Q: What surface of the target does this binder cover?

A: The target is a GST N-terminal domain-containing protein. The 67-residue minibinder lies across several of its helices and the neighbouring strands, where hydrophobic side chains mix with charged ones. All structures and outcomes here are computational estimates, not measurements.

Q: Here is the target: MNTPILWSFRRCPYAMRARLAIASAGITVDLREVILRDKPAEFLADSPSATVPCLQSGGKVIDESFDIMLWALAQNDPEGWLEMPAQGFDLVCDCDGPFKTALDRYKYVTRHKDVDIGFEQHRAGFFLHTLDGLLARHSCLFGAGPTLADMAILPFVRQFAHVDLAWFTAQPWPHVIRWLDAFKSSRRFVAVMTKYPAWQPGAAMAWFPDPGFPPNLPA

And the starting binder: MDIEEYLEMRSELEGMSPEELEELLEELDESGDDDPFTIIVKIMIRFFLKRGSHHHHHHHHHDDDDD

Predicted structure:
């Protein structure tokens, strides 16, 4: 059984999803960090669409972040992320659909100082208010602990918040703010944000999760 | 389940009609099985039922975030 390769970009929310699920499942991969402006030929051979994340083993590829999450949890789900009500799946679809669309437009208009910033903030806000309502009842979307929906959505909410953090933290979604802050300060988040050097042909395997990261010291 | 087995299962579900997917989902709900495989199949069915009403060629892409 060969160690799977995970083509990843550290700050990509889709790639973060894959890393979160792989770590929770206790799977070890060879993490290959790509530079998005200088993508290796080996990456392009695995991912014709040239997108991260891309999971490869034995010439077979999963190149959709949510499929990588499901594949990982199929191996092992020690934290019970799969114990998620059907509503959780609907939230993931809303995240990947209209929320992601609003987020991309928000990043674009903010980068170019467009007068439509407030319009995109408003469009994204519908999703965030829905999340806030759920998070008013529990620490996570559906209970005291995270499910697949929490971990699939948090990377995108983080990206959205960091477009204009002062504005985000001033909004009337205090439970979303608490939820995001808890995630950003968690050992889980620190572990999946470990920096790896950009992959080059001939590089030694770069184990993810990092065997030097607590809770265990590798031999 | 290795990547090939996962992809084969995904392909089988993707090839089903919405009616077939709904029937399978109902059967799995009635079985009461809570094992991880059954849960993942149910999640995939819901994914394909929802995706069947959307365009499916949209690939993920990533822009750099500056800190």
């Amino acid at each position: 059984m060969n160690t799977p390769i995970l083509w990843s970009f550290r700050r990509c929310p889709y790639a973060m999803r894959a890393r979160l699920a792989i770590a929770s499942a206790g799977i070890t991969v060879d993490l290959r960090e790509v530079i998005l402006r200088d993508k290796p030929a080996e990456f392009l051979a695995d991912s014709p669409s040239a997108t991260v994340p891309c999971l490869q083993s034995g010439g077979k590829v999963i190149d959709e972040s949510f499929d990588i999450m499901l594949w990982a949890l199929a191996q092992n789900d020690p934290e019970g992320w799969l114990e998620m009500p059907a509503q959780g799946f609907d939230l993931v679809c809303d995240c990947d659909g209209p929320f992601k669309t609003a987020l991309d437009r928000y990043k674009y208009v903010t980068r170019h100082k467009d007068v439509d910033i407030g319009f995109e903030q408003h469009r994204a806000g519908f999703f965030l208010h829905t999340l806030d309502g759920l998070l008013a009842r529990h620490s996570c979307l559906f209970g005291a602990g995270p499910t697949l929906a929490d971990m699939a959505i948090l990377p995108f909410v983080r990206q959205f918040a960091h477009v204009d953090l002062a504005w985000f933290t001033a909004q009337p979604w205090p439970h979303v703010i608490r939820w995001l802050d808890a995630f950003k300060s968690s050992r889980r988040f620190v572990a999946v944000m470990t920096k790896y050097p950009a992959w080059q042909p001939g590089a030694a395997m770069a184990w993810f999760p990092d065997p030097g990261f607590p809770p265990n010291l590798p031999a | 389940m290795d990547i090939e087995e996962y992809l084969e299962m995904r392909s089988e579900l993707e090839g089903m009609s919405p009616e077939e997917l709904e029937e399978l989902l109902e059967e799995l709900d009635e079985s009461g099985d809570d094992d991880p495989f059954t849960i993942i199949v149910k999640i995939m069915i819901r994914f394909f039922l929802k995706r069947g009403s959307h365009h499916h060629h949209h690939h993920h892409h990533h822009d750099d975030d500056d800190d």

How do they meet?

A: In binder helix 1, Ile3 nestles among target Leu55, Ser57, Lys60, Ile62 and Trp71, while binder Tyr6 and Arg10 engage target Asp67. Binder helix 3 runs over target Leu70, Leu82 and Phe89. Each design adds substitutions to the best binder so far, called the template.

Q: What does I39M+I40V do?

A: It ranks higher and becomes the template. In binder helix 3, Met39 keeps isoleucine's contact with target Leu82 and also reaches Glu83. The smaller Val40 still meets target Leu70, Ala74 and Leu82. The binder shifts, bringing its Pro36 against target Ala74 and Asp77, and its Ile3 against target Gln56. The helix may seat more snugly, though neither substitution can be credited alone.

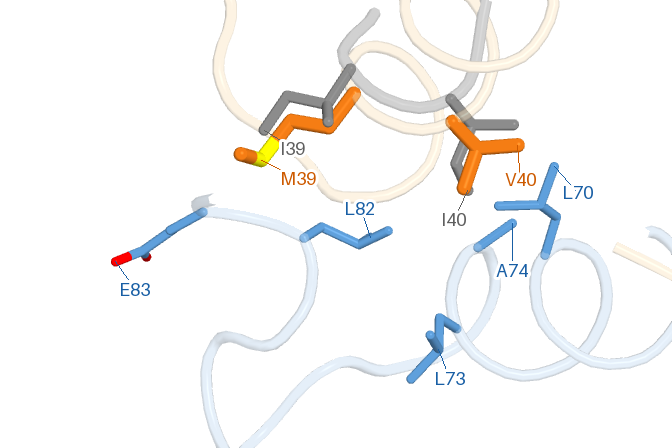
I39M+I40V is shown near target Leu70, Ala74, Leu82 and Glu83, with old side chains gray, new ones orange and target residues blue. Only one of the repeated predictions is pictured each time, with dashes for its possible hydrogen bonds; the text follows the consensus of the predictions, so the two can differ.

Q: And F37Y+D63S?

A: The ranking hardly moves, so the template stays. Either ring at binder position 37 only grazes target Ala74, and position 63, in the binder's tail, has no lasting contact before or after.

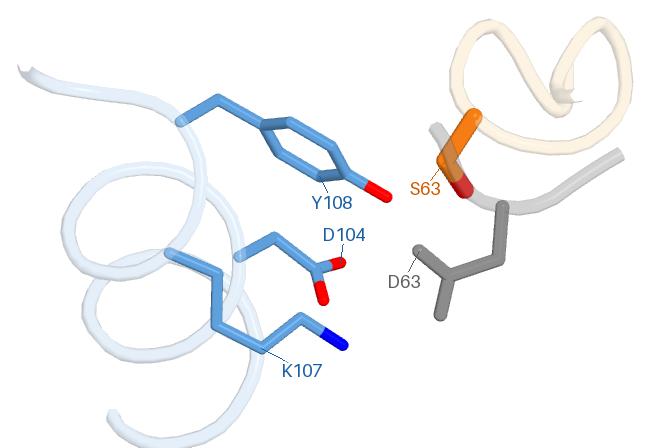
D63S is shown with target Asp104, Lys107 and Tyr108.

Q: How does L7P+K50R fare?

A: It scores below the template. Binder Leu7 rests against target Ile62, which proline only brushes, and proline may also distort helix 1. Binder Ile3 loses target Lys60. In helix 3, Arg50 preserves lysine's salt bridge to target Asp90 and contact with Cys93, but loses Phe89. Either substitution could be responsible.

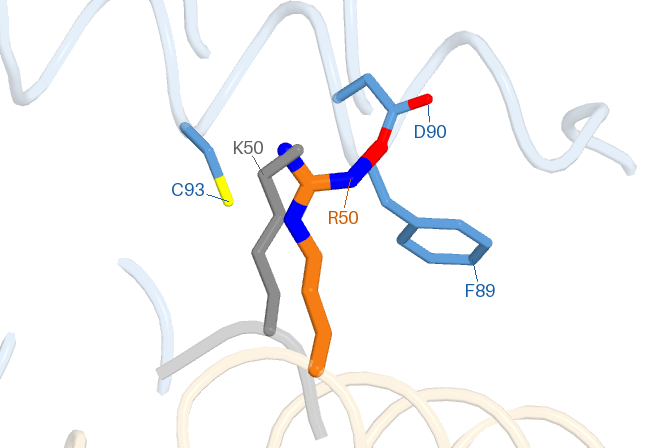
K50R is shown with target Phe89, Asp90 and Cys93.

Q: What about I3Y+H62K?

A: That design ranks far lower. Binder Tyr3 hydrogen-bonds to the backbone of target Leu55, Lys60 and Ile62, but gives up isoleucine's contacts with Gln56 and Val61. The binder moves, and despite a new salt bridge from its Glu4 to target Lys60, it sacrifices the backbone hydrogen bond from its Met1 to target Trp71. Tail position 62 loses only a glancing contact with target Asp104, so the bulky ring is the likelier cause.

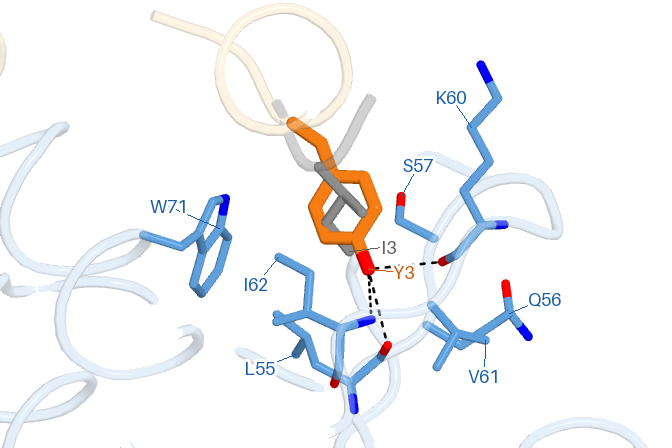
I3Y is shown among target Leu55, Lys60, Ile62 and Trp71.

Q: Where does D2T+F47R land?

A: Above the template, which it replaces. In binder helix 3, Phe47 leans on target Phe89. Arginine keeps that contact and adds salt bridges to target Glu64 and Asp67: its long chain can lie against a ring while its positive tip reaches the acids. Binder position 2 just skims target Trp71 either way, so F47R is the more plausible contributor, though it is not tested alone.

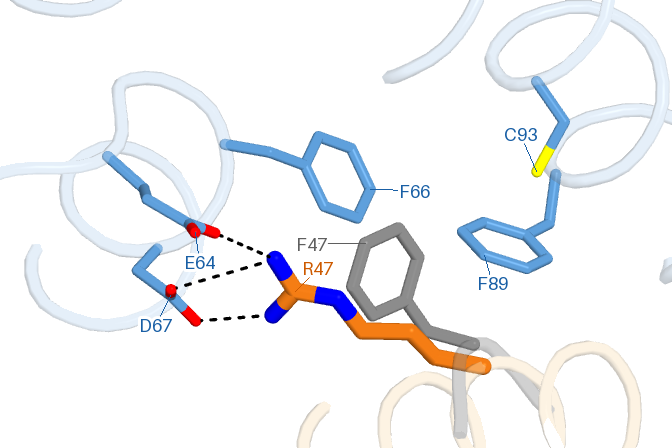
F47R is shown with target Glu64, Phe66, Asp67 and Phe89.

Q: What comes of H58K+D64R?

A: It scores about level and is not kept. Both binder tail positions go from no stable contact to a faint one, Lys58 with target Glu64 and Arg64 with target Leu36. The binder shifts and its His60 meets target Tyr14, without evident benefit.

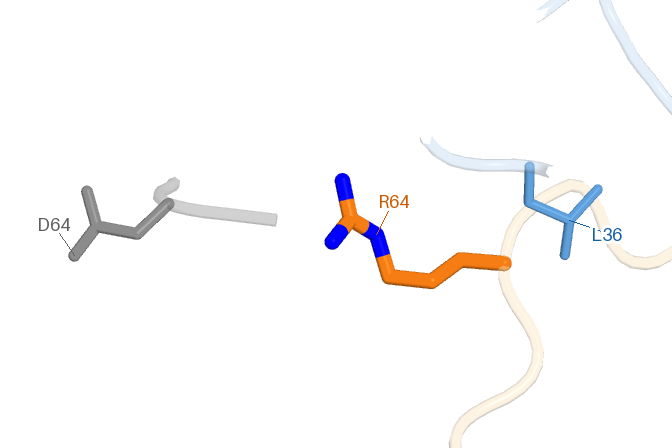
D64R is shown near target Leu36, with the old binder overlaid on the new pose.

Q: And D64R+D65A?

A: This is a near tie, leaving the template in place. Neither tail position holds on to the target before or after, which may be why removing two negative charges matters so little.

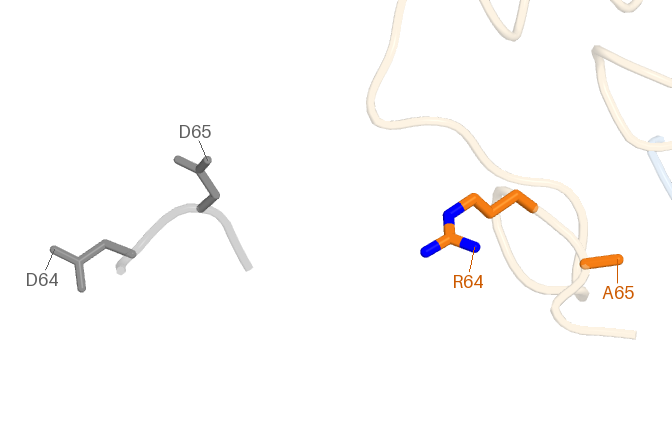
D64R+D65A is shown with the old binder overlaid on the new pose and no target residue near enough to draw.

Q: How does E4Q+Y6D compare?

A: It ranks lower. Binder Tyr6 spans target Ile62, Asp67, Leu70 and Trp71, and hydrogen-bonds to Asp67. Aspartate retains only Ile62 and Trp71, and puts a negative charge near an acidic patch. The binder shifts, and its Gln4 adds a hydrogen bond to the existing contact with target Lys60, but losing the tyrosine probably outweighs that.

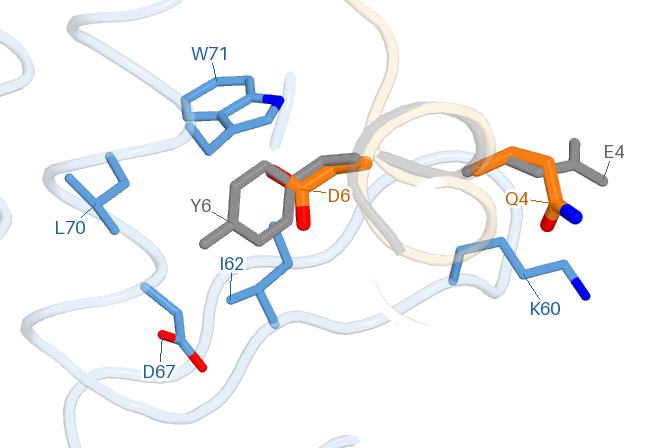
E4Q+Y6D is shown with target Lys60, Ile62, Asp67, Leu70 and Trp71.

Q: What happens with D29E+D66R?

A: The design ranks alongside the template, which stays. Binder positions 29, in helix 2, and 66, in the tail, have no settled partner in either form. A shift pairs binder Asp63 with target Lys100 but also brings it near the like-charged target Asp104, effects that might cancel.

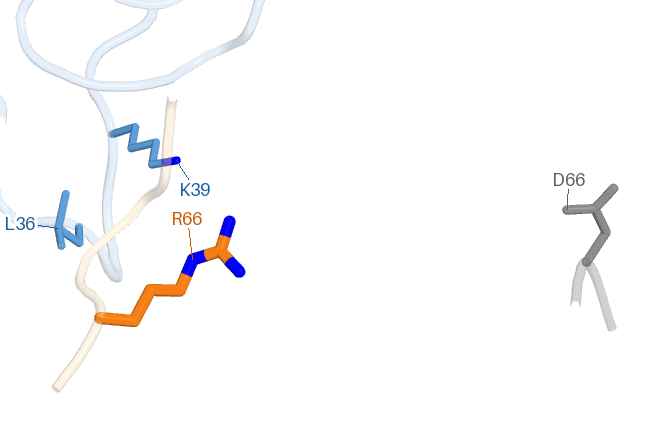
D66R is shown near target Leu36 and Lys39, with the old binder overlaid on the new pose.

Q: And with S11A+H61R?

A: There is no appreciable change, and neither is carried forward. Binder position 11 in helix 1 and position 61 in the tail form no consistent contact with old or new side chains.

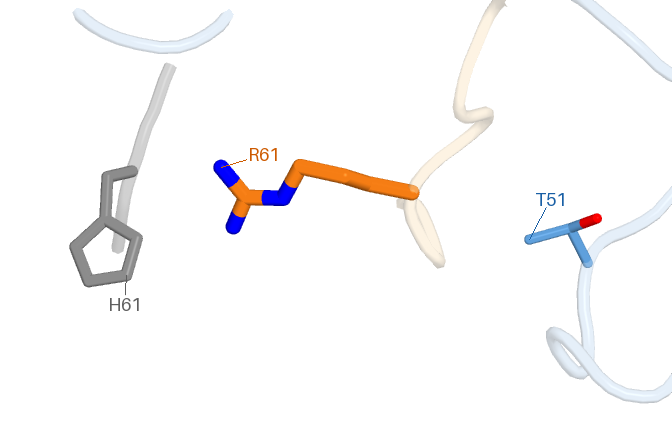
H61R is shown near target Thr51, with the old binder overlaid on the new pose.

Q: How does I3W+R46Y do?

A: It scores far below the template. Binder Trp3 touches the same target residues as isoleucine, and Tyr46 adds target Phe89 to arginine's contact with Ala86, so those contacts alone do not explain it. However, the binder moves, its Met1 loses the bond to target Trp71, and its Glu4 leaves target Lys60. Tryptophan may be wedging helix 1 out of place.

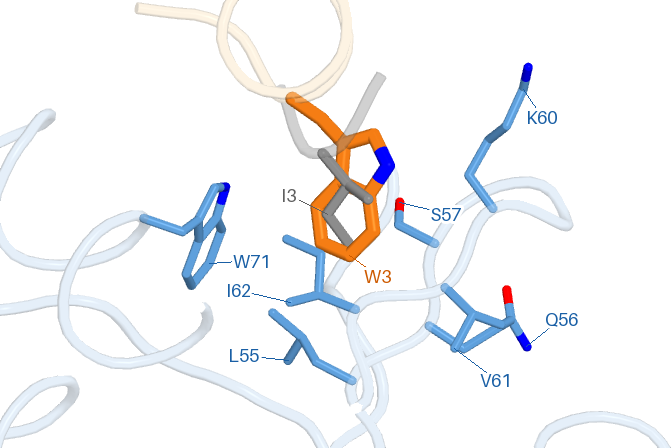
I3W is shown among target Leu55, Lys60, Ile62 and Trp71.

Q: What about I3N+M44G?

A: It comes out roughly even, so the template is unchanged. Binder Asn3 packs less widely than isoleucine, but hydrogen-bonds to target Trp71 and the backbone of Leu55 and Lys60. Glycine removes binder Met44's contact with target Leu70, while binder Met1 keeps its hydrogen bond and gains target Gln75. The new interactions may make up for the lost packing.

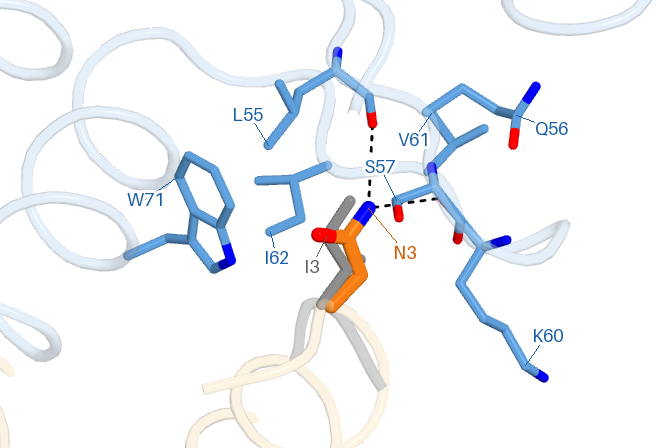
I3N is shown among target Leu55, Lys60, Ile62 and Trp71.

Q: Where does I3W+P36V rank?

A: Far lower than the template. Binder Trp3 loses target Val61, and Val36 keeps proline's contact with target Ala74 but not Asp77. As the binder shifts, its Met1 again loses the bond to target Trp71, and its Tyr6 trades its usual hold on target Asp67 for a bond to that residue's backbone. The repeat suggests tryptophan is the main problem.

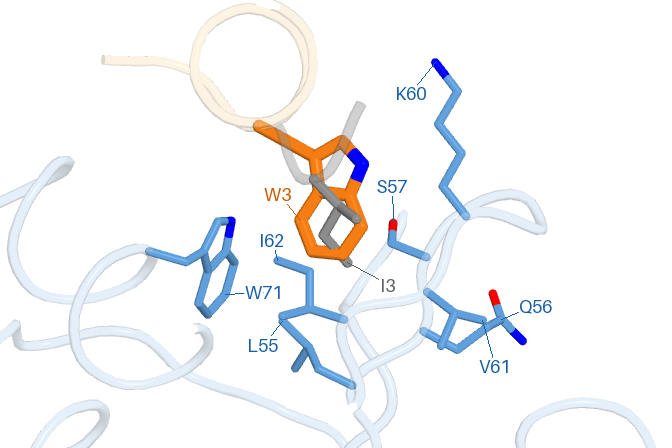
I3W is shown with target Leu55, Val61, Ile62 and Trp71.

Q: What does M1N+V40Y give?

A: A large drop in rank. Binder Asn1 lacks methionine's backbone bond to target Trp71. Tyr40 retains only target Ala74, losing valine's contacts with Leu70 and Leu82, and the binder shifts, taking its Pro36 off target Ala74. The ring seems too large for this spot, though both substitutions may contribute.

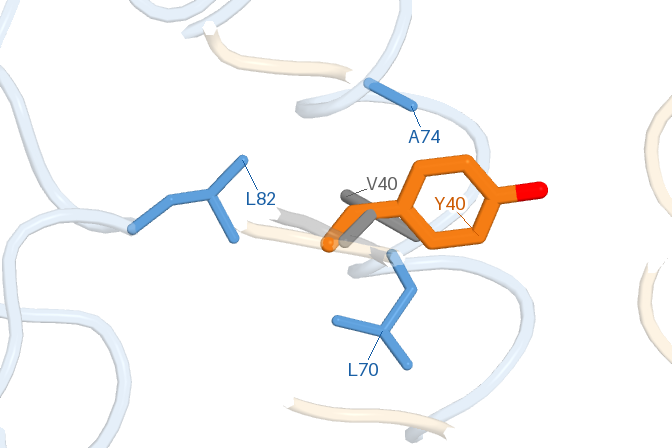
V40Y is shown with target Leu70, Ala74 and Leu82.

Q: And I3F+R10Q?

A: This design falls far below the template. Binder Phe3 keeps isoleucine's neighbours, yet the bond from binder Met1 to target Trp71 disappears, as does the contact of binder Met44 with target Leu70. Gln10 replaces arginine's salt bridge to target Asp67 with a hydrogen bond. Both crowding and the lost charge pairing could matter.

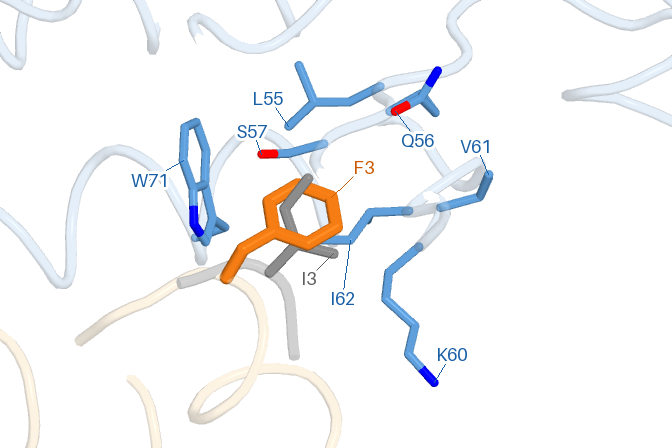
I3F is shown among target Leu55, Lys60, Ile62 and Trp71.

Q: Which design is best overall?

A: The one carrying D2T+I39M+I40V+F47R, which ranks far higher than the start and has a confidently predicted interface. Its sequence is: MTIEEYLEMRSELEGMSPEELEELLEELDESGDDDPFTMVVKIMIRRFLKRGSHHHHHHHHHDDDDD

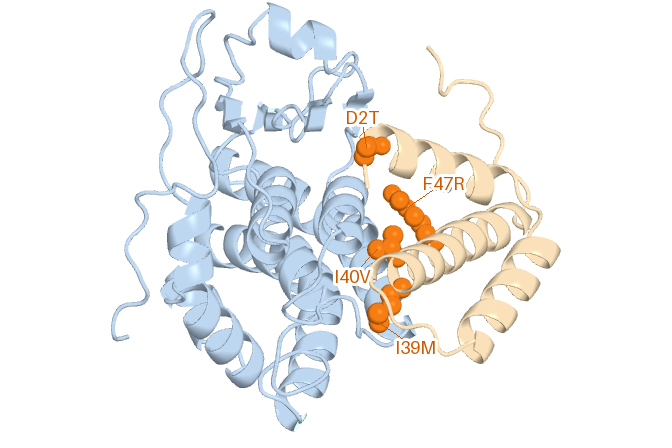
The whole final complex is shown with the target pale blue, the binder pale orange and side chains that differ from the start as orange spheres.

Q: What does this target want from a binder?

A: In binder helix 1, the predictions favor a compact residue at position 3, against the target's strands and Trp71. Isoleucine fits, and asparagine appears tolerated, so size seems to matter more than polarity. They also favor keeping binder Leu7 against target Ile62, binder Tyr6 and Arg10 on target Asp67, and binder Met1's backbone bond to target Trp71, which is missing from every design that ranks far lower.

In binder helix 3, they favor flexible, hydrophobic Met39 and small Val40 over the patch formed by target Leu70, Ala74 and Leu82, with binder Ile43 alongside. Long, positive side chains follow: Arg47 for target Glu64 and Asp67, and Lys50 for target Asp90.

The substitutions come in pairs, so individual effects are inferred, but the predictions argue against aromatic rings at binder position 3, tyrosine at 40, aspartate at 6 and proline at 7. Changing the tail appears to offer little.